The surface that this binder covered lay on a flavin reductase like domain-containing protein from Actinomycetes. It combined exposed helices, short stretches of strand and several polar loops, with hydrophobic patches set among arginines and serines.

The target sequence: MEWTQPWAEFESPDDDSDRVTMPSVPSDPAAVRQMFAEYPAGVAAICADVDGRAVGMIVTSLTVGASFDPPCALVSIQRESQTWASLKNAARIGVSVLSENNTEAVRRLASRSGDRFDGSVLGRTADGAVFISGARLWLECRILSAIPTGDHVVVVLEVVGASAHRSARPLVYHTGSTVALPSSA

The starting design, a minibinder of 66 residues: SEELIQEMIEEIRERVDFTNLSDEEKEELMEELKEEIREKFSDDEEERKQLMLNIILKIVHEYGPN

The two are predicted to dock like this:
């Protein structure tokens, strides 16, 4: 049995007012997932044309601003993802930051059954990036590196093109709730 | 109705089955999600769509898609 400590509420120490003692990180994967669920997440699709077919997945691990010169984003993907195995050699990756207009795309792309892109209006670039229509932001990317990180791979994406659709309200997931955030008109 | 609940459960089962969890962990998650579906079920179609979106993103965010 591994020794674990539950996620505990913050408690101020005595009169040395800024000192804390942190509980150890749990070793149980379920407890780690619950701990990370406290971080609110955007919702994105990463998609490409692979051998004439659209391939893609939903992620909540997209981070932008990994660099500003060149502009880079990151995404973390399970190392054994079959979708990543299909995407990793694509010349371009389309990243769609999803909005209130894309709830059916989330449903379909999160499943292996049926045509995951049926009923979706897509954009395609000449180099094979695939985008979901109605999204808040499209980033055309190329893969710079894929860095093994435990049971994941951190994929560094250079952004080579972008388009924003500022009336589309972006989605945020946090602890069992999904909301569309306000957008400027 | 019970027919709509069963449809929601089967849709969620497909997504749980695509996680990298062990068979035991998948069964535990599936029982949790069945309970959530029954507890939060609504006769309103838009509320059901929202519930399904929340559950799908829970699976994606907390358990990872394959």
């Amino acid at each position: 049995m591994e020794w674990t400590q539950p996620w505990a509420e913050f408690e101020s120490p005595d009169d040395d007012s800024d000192r804390v003692t942190m509980p150890s990180v749990p070793s149980d994967p379920a407890a780690v997932r619950q701990m990370f669920a406290e971080y609110p997440a955007g919702v994105a699709a990463i998609c490409a044309d692979v051998d004439g077919r659209a391939v893609g997945m939903i992620v909540t691990s997209l981070t932008v601003g990994a660099s500003f010169d060149p502009p880079c984003a990151l995404v973390s993907i399970q190392r054994e993802s079959q979708t990543w195995a299909s995407l990793k050699n694509a010349a371009r990756i389309g990243v769609s930051v999803l909005s209130e207009n894309n709830t059916e795309a989330v449903r379909r792309l999160a499943s292996r059954s049926g045509d995951r892109f049926d009923g979706s209006v897509l954009g395609r670039t000449a180099d094979g990036a695939v985008f979901i229509s109605g999204a808040r932001l499209w980033l055309e990317c190329r893969i710079l590196s894929a860095i093994p990180t435990g049971d994941h791979v951190v994929v560094v994406l250079e952004v080579v093109g972008a388009s924003a659709h500022r009336s589309a309200r972006p989605l945020v997931y946090h602890t069992g709730s999904t909301v569309a955030l306000p957008s400027s008109a | 109705s019970e027919e709509l609940i069963q449809e929601m459960i089967e849709e969620i089962r497909e997504r749980v089955d695509f996680t990298n969890l062990s068979d035991e962990e998948k069964e535990e998650l599936m029982e949790e999600l069945k309970e959530e579906i029954r507890e939060k079920f609504s006769d309103d179609e838009e509320e059901r769509k929202q519930l399904m979106l929340n559950i799908i993103l829970k699976i994606v965010h907390e358990y990872g898609p394959n």

Nothing here was measured: the structures were modelled, and the effects on binding were predicted by scoring those models.

At the start, the binder's first helix lay along the target's R107 to S113. Its third helix ran across the target's V43, V106, Y173 and T178 toward R33, and its tail reached Q82 and T83. Throughout, a label such as R107 means a target residue unless I call it the binder's, and positions always belong to the binder. Each variant was compared with the parent sequence, the best design up to that point.

We began with R to F at position 15 and G to N at position 64, and predicted binding was essentially unchanged. The arginine in the first helix had hydrogen-bonded to the backbone of R107, but had also brought two positive charges close together. Phenylalanine gave up both and rested on A110 and S111, perhaps an even trade. Position 64 only grazed Q78 either way. Neither edit was kept.

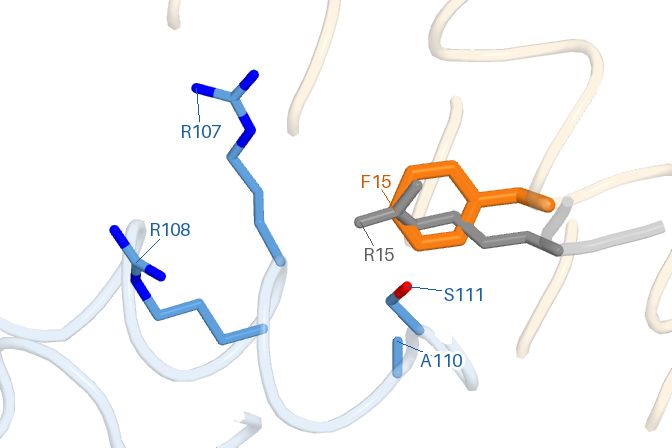
R to F at position 15 beside R107, A110 and S111, with the old side chain in gray, the new one in orange and the target's residues in blue. These views use one predicted model apiece and draw its polar contacts as dashes; the discussion ignores those that don't recur across predictions.

Next came L to Y at position 57 and H to W at position 61, a variant predicted to bind far worse. In the third helix, the leucine had nestled against V43, V106, Y173 and T178, and the histidine had touched Y173 and hydrogen-bonded to T60. The larger rings may have crowded this patch, but the variant could not be placed reliably, so that remained a guess.

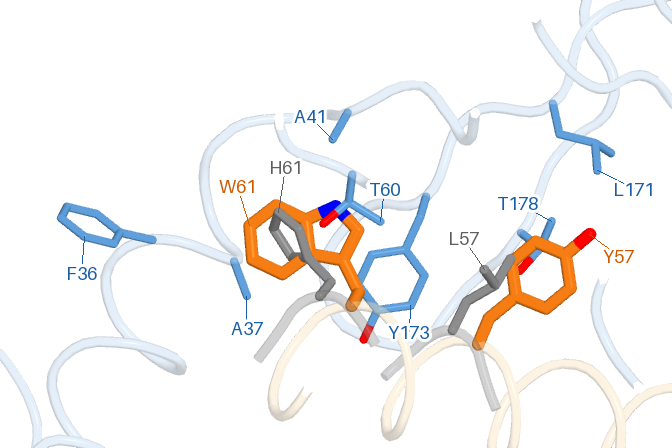
L to Y at position 57 and H to W at position 61, with T60, Y173 and T178.

With E to D at position 14 and N to S at position 66, the design scored level with the parent sequence. The shorter acid hydrogen-bonded to S111 as well as S113. At the end of the tail, serine lost the asparagine's bonds to Q82 and T83 and found no lasting partner. A gain may have cancelled a loss, and the starting design stayed.

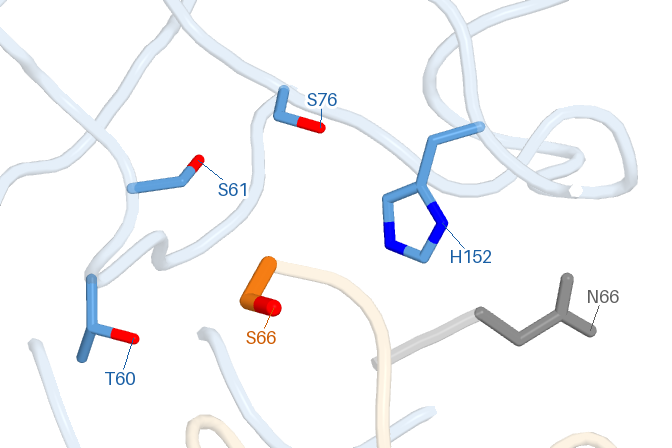
N to S at position 66, with T60, S61, S76 and H152, and the old binder laid onto the new pose.

E to I at position 14, together with E to L at position 62, was predicted to be damaging. Isoleucine could not keep the hydrogen bond to S113. Leucine, in the third helix, kept a backbone bond to R33 but lost the glutamate's contact with A37 and its bond to Y173. Either hydrophobic residue may have been a poor match for those hydroxyl groups.

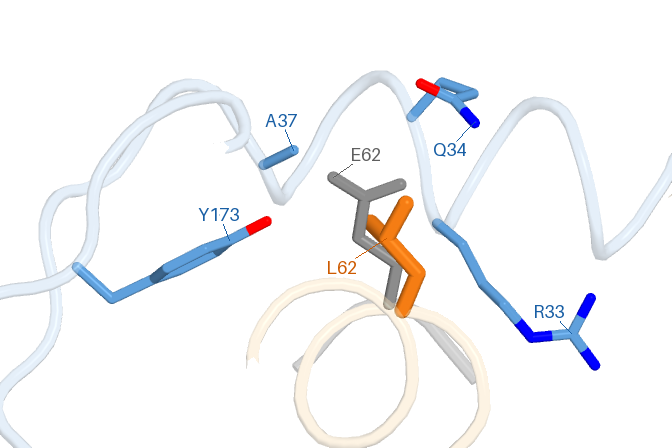
E to L at position 62, with R33, A37 and Y173.

The variant with N to L at position 20 and P to V at position 65 was predicted to bind better. In the loop after the first helix, leucine exchanged a hydrogen bond to Q78 for packing against D151. In the tail, valine left the proline's contact with M57 and merely brushed I58 and Q78. These contacts did not readily explain the gain. Both edits went into the new parent sequence.

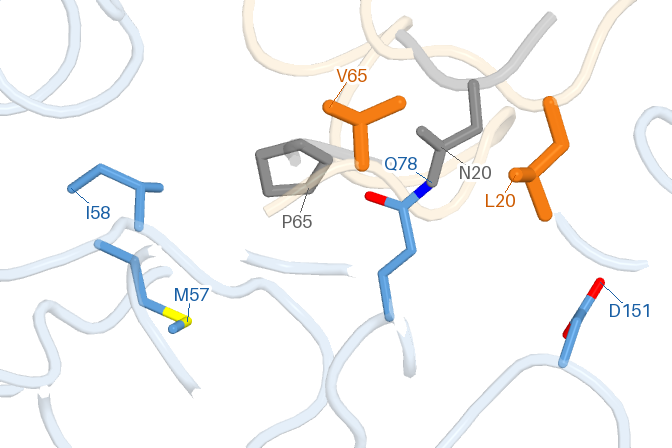
N to L at position 20 and P to V at position 65, with M57, I58, Q78 and D151.

E to V at position 11 and R to L at position 15 were predicted to be tolerated. Valine still leaned on R107, without the glutamate's salt bridge. Leucine covered A110 and S111 as the arginine had, without its bond to the R107 backbone. Those polar links seemed replaceable, but the edits brought no gain and were dropped.

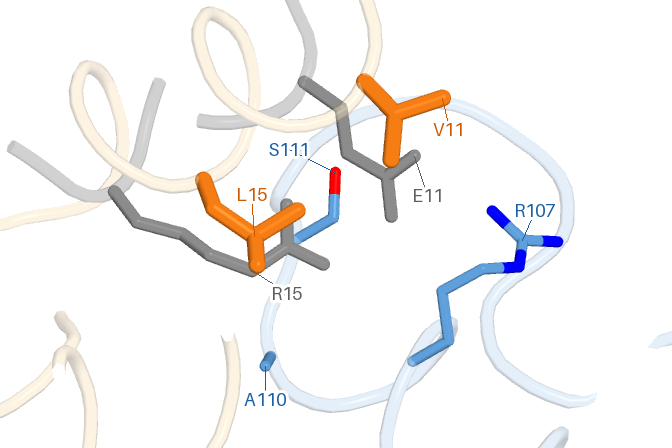
E to V at position 11 and R to L at position 15, with R107, A110 and S111.

A lone edit, L to V at position 57, left predicted binding about the same. The smaller side chain lost V43 and V106, kept Y173 and picked up T178. The patch apparently did not need to be filled to leucine's depth. Leucine was retained.

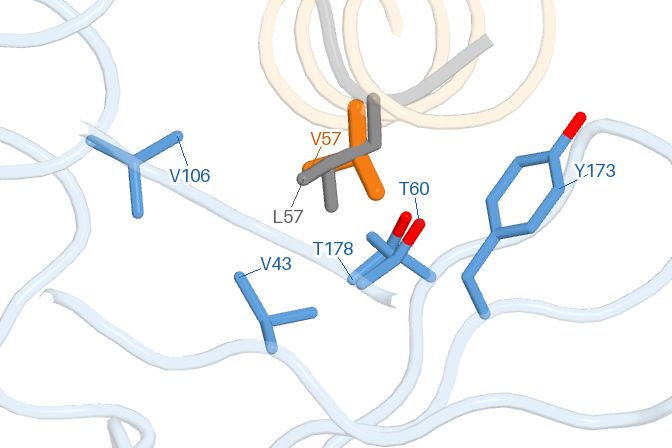
L to V at position 57, with V43, V106, Y173 and T178.

R to K at position 15, paired with K to G at position 58, scored neither above nor below the parent sequence. The new lysine held on to A110 alone, losing S111 and the R107 backbone. Position 58, in the third helix, hardly reached Y173 before or after, which may be why its side chain could be spared. Neither edit was carried forward.

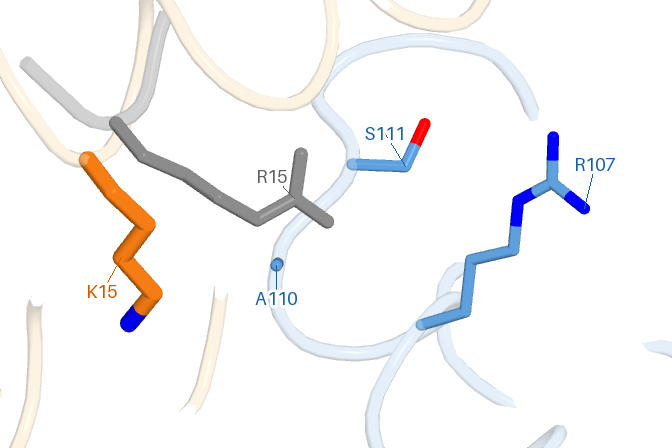
R to K at position 15, with R107, A110 and S111.

Then R to L at position 15 was tried by itself, and predicted binding was unchanged. Leucine again lay on A110 and S111 and gave up the backbone hydrogen bond. This suggested that the spot needed no positive charge, although removing the charge was not enough to help. The arginine stayed.

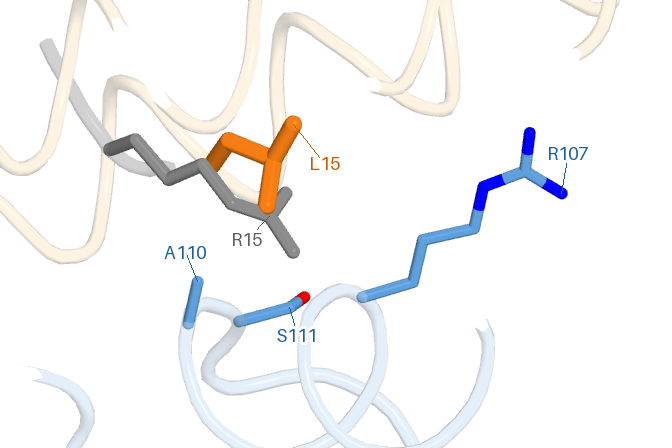
R to L at position 15, with R107, A110 and S111.

Predicted binding was reduced by F to D at position 18 with Y to E at position 63. Aspartate, in the first helix, formed a salt bridge with R112, where the phenylalanine had packed, but the backbone bond from this position to Q78 disappeared. Glutamate, in the third helix, made a backbone bond to Q78 while losing the tyrosine's packing on R33. The salt bridge apparently could not make up for what the pair had removed.

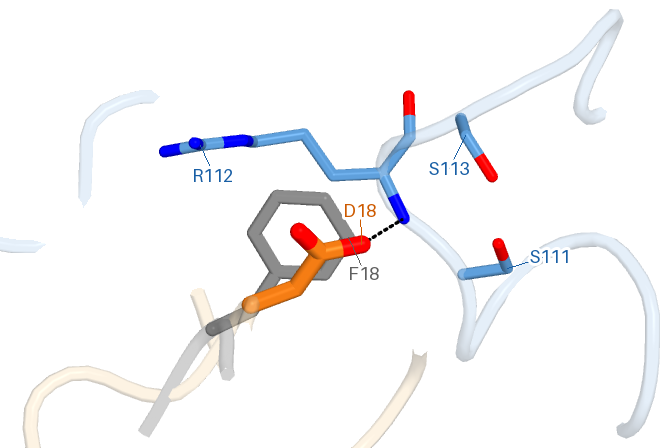
F to D at position 18, with S111, R112 and S113, and the old binder laid onto the new pose.

N to S at position 54 and N to I at position 66 scored below the parent sequence. Serine preserved the third helix's contacts with S177 and the T178 backbone, and added a bond to the T178 side chain. Isoleucine lost the asparagine's contacts with M57, I77 and Q78, settling against Q82 with backbone bonds to S81 and T83. The rearranged tail was a plausible cause, though the edits were not separated.

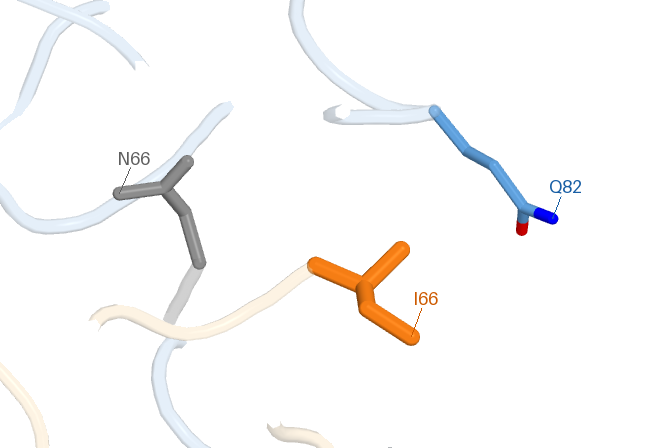
N to I at position 66, with Q82, and the old binder laid onto the new pose.

R to F at position 15, now alone, was predicted to be advantageous and was carried forward. The ring gave up the arginine's backbone hydrogen bond but lay across R107, A110 and S111, and the binder's F18 gained contact with R116. An uncharged face probably suited the alanine and the hydrocarbon stem of R107. When this edit had made no difference earlier, it had come with another edit and on a different parent sequence.

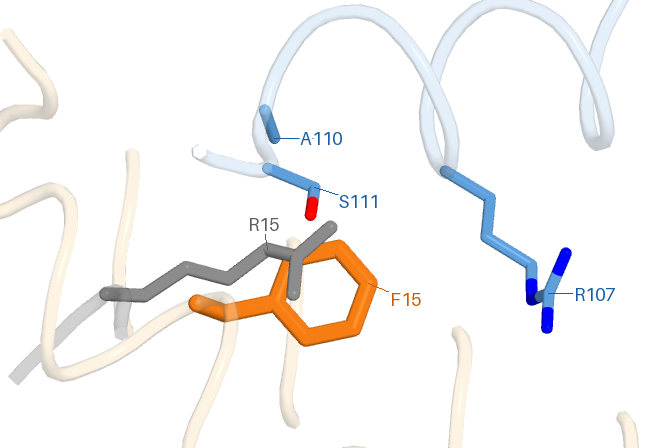
R to F at position 15, with R107, A110 and S111.

The combination of L to M at position 57 and G to A at position 64 was predicted to bind worse. Methionine kept V43 and Y173 and exchanged V106 for T178, while alanine came to rest on Q78. Valine had lost V106 without a penalty, so that loss was an unlikely explanation. Methionine's flexibility, or a methyl group constraining the start of the tail, might have been responsible.

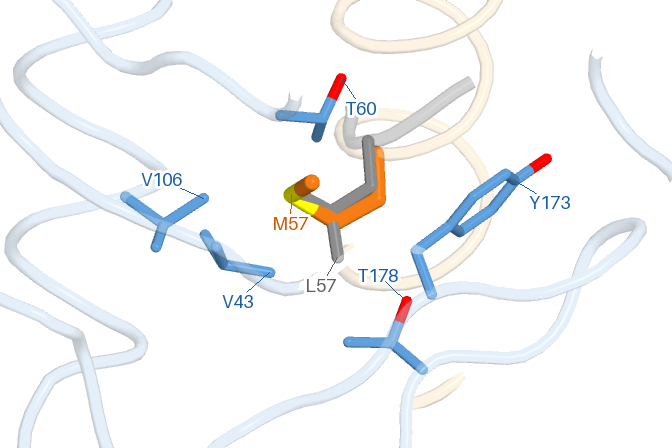
L to M at position 57, with V43, V106, Y173 and T178.

For E to D at position 14 with F to N at position 18, predicted binding was improved. The glutamate had only skimmed the loop from S111 to S113, whereas aspartate hydrogen-bonded to both serines and to the backbone of R112 and S113. Asparagine kept the phenylalanine's packing on S111 and R112 and added bonds to R116 and the A110 backbone. Short polar side chains seemed to match this loop's exposed polar groups. The credit belonged to the pair, and both edits joined the parent sequence.

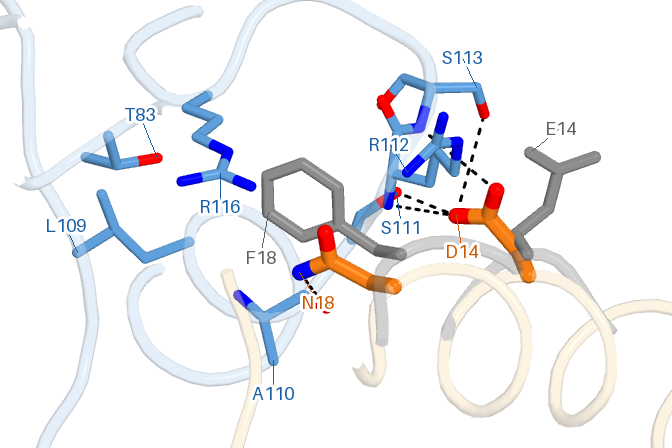
E to D at position 14 and F to N at position 18, with A110, S111, R112, S113 and R116.

Y to W at position 63 and N to H at position 66 gave a design that scored below the parent sequence. Tryptophan made the same contacts with R33 and Q78 as tyrosine. Histidine stayed against S81 and Q82 but lost the hydrogen bonds to S81 and T83, and the binder's N18 let go of R116. The bulkier residues may have disturbed this polar network.

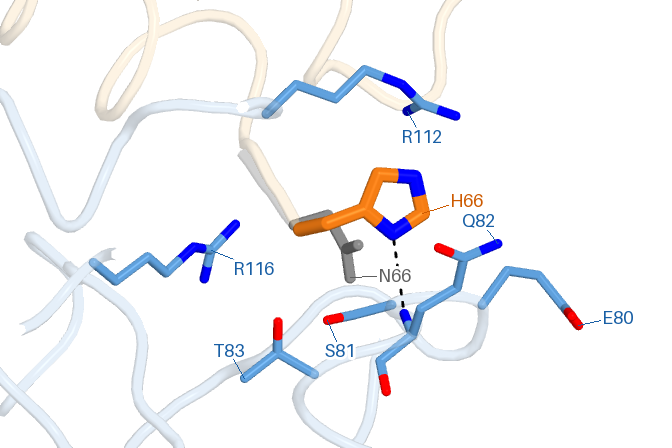
N to H at position 66, with S81, Q82, T83 and R116.

F to Y at position 15 with N to Q at position 18 was predicted to be damaging. Tyrosine covered the same residues as phenylalanine, and its hydroxyl found no partner. Glutamine, one carbon longer than asparagine, still touched S111 and R112 but no longer bonded to A110 or R116. That pointed to side-chain length at position 18, without clearing the tyrosine.

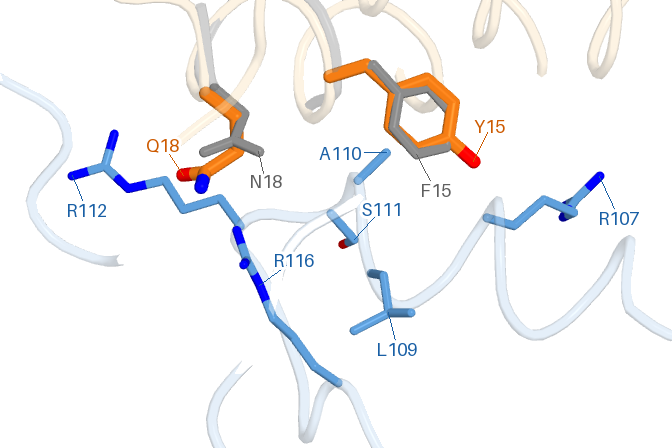
F to Y at position 15 and N to Q at position 18, with R107, A110, S111, R112 and R116.

With N to D at position 18 and E to R at position 62, predicted binding was greatly reduced. Aspartate formed a salt bridge with R116 but, lacking the amide's hydrogen donor, lost the bond to the A110 backbone. Arginine lost A37 and Y173 and lay against R33, where like charges may have repelled. Either edit could have contributed.

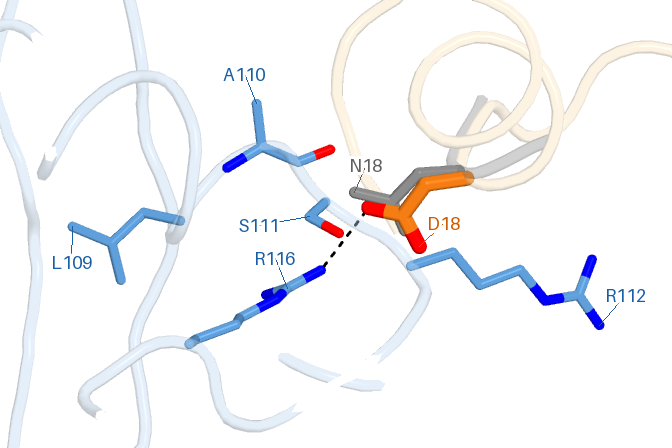
N to D at position 18, with A110, S111, R112 and R116.

F to I at position 15 was predicted to be tolerated, with no clear gain, so phenylalanine stayed. Isoleucine touched only A110, giving up R107 and S111, while the binder's V65 also reached A110. The ring's wider coverage therefore seemed dispensable here, and the contacts did not fully explain why isoleucine matched phenylalanine when leucine had earlier only matched arginine.

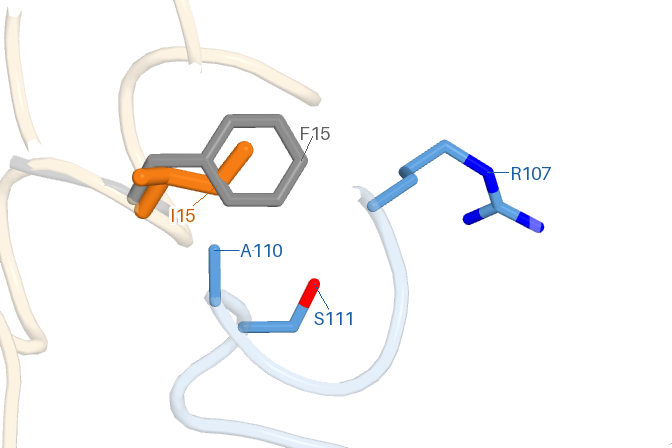
F to I at position 15, with R107, A110 and S111.

The best design overall carried E to D at position 14, R to F at position 15, F to N at position 18, N to L at position 20 and P to V at position 65. It was predicted to bind far better than the starting design, with a confidently modelled interface.

Its sequence: SEELIQEMIEEIRDFVDNTLLSDEEKEELMEELKEEIREKFSDDEEERKQLMLNIILKIVHEYGVN

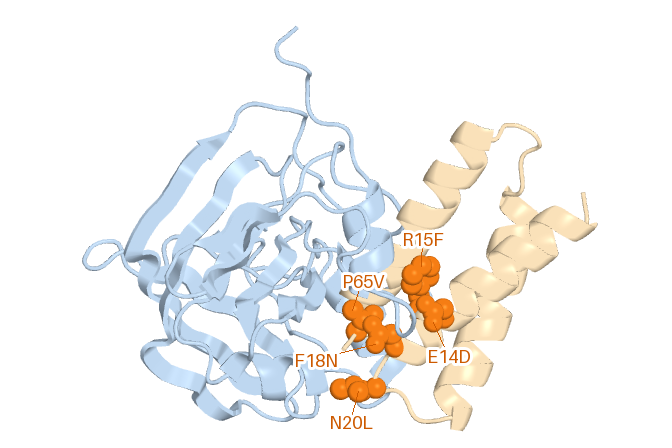
The whole final complex, with the target in pale blue, the binder in pale orange and the side chains that differ from the start as orange spheres.

So what did this target want from a binder? Along the first helix, the predictions favored short polar residues facing A110 to R116, with aspartate at position 14 and asparagine at position 18 as a pair. Between them, position 15 did best with a hydrophobic side chain on A110, phenylalanine or isoleucine. The salt bridge from position 11 to R107 appeared optional. Leucine at position 20, which ended up against Q78 and E80, was favored together with valine at position 65.

Along the third helix, the predictions favored a modest aliphatic residue, leucine or valine, at position 57 beside Y173. The binder's Q50, L53 and N54 held the region around T178, and its I56 and V60 packed on R107 and I58, although of these only position 54 was varied. The best model also kept histidine at position 61 bonded to T60, glutamate at position 62 bonded to Y173, tyrosine at position 63 on R33, and asparagine at position 66 engaging S81 to T83.

The warnings all came from paired edits, so they were less certain for any single position. The predictions argued against large rings at positions 57 and 61 together, leucine or arginine at position 62, glutamine or aspartate at position 18, and bulkier residues at position 66. Although the surface was rich in arginine, both variants that added a salt bridge at position 18 were predicted to bind worse, so complementary charge alone was a poor guide.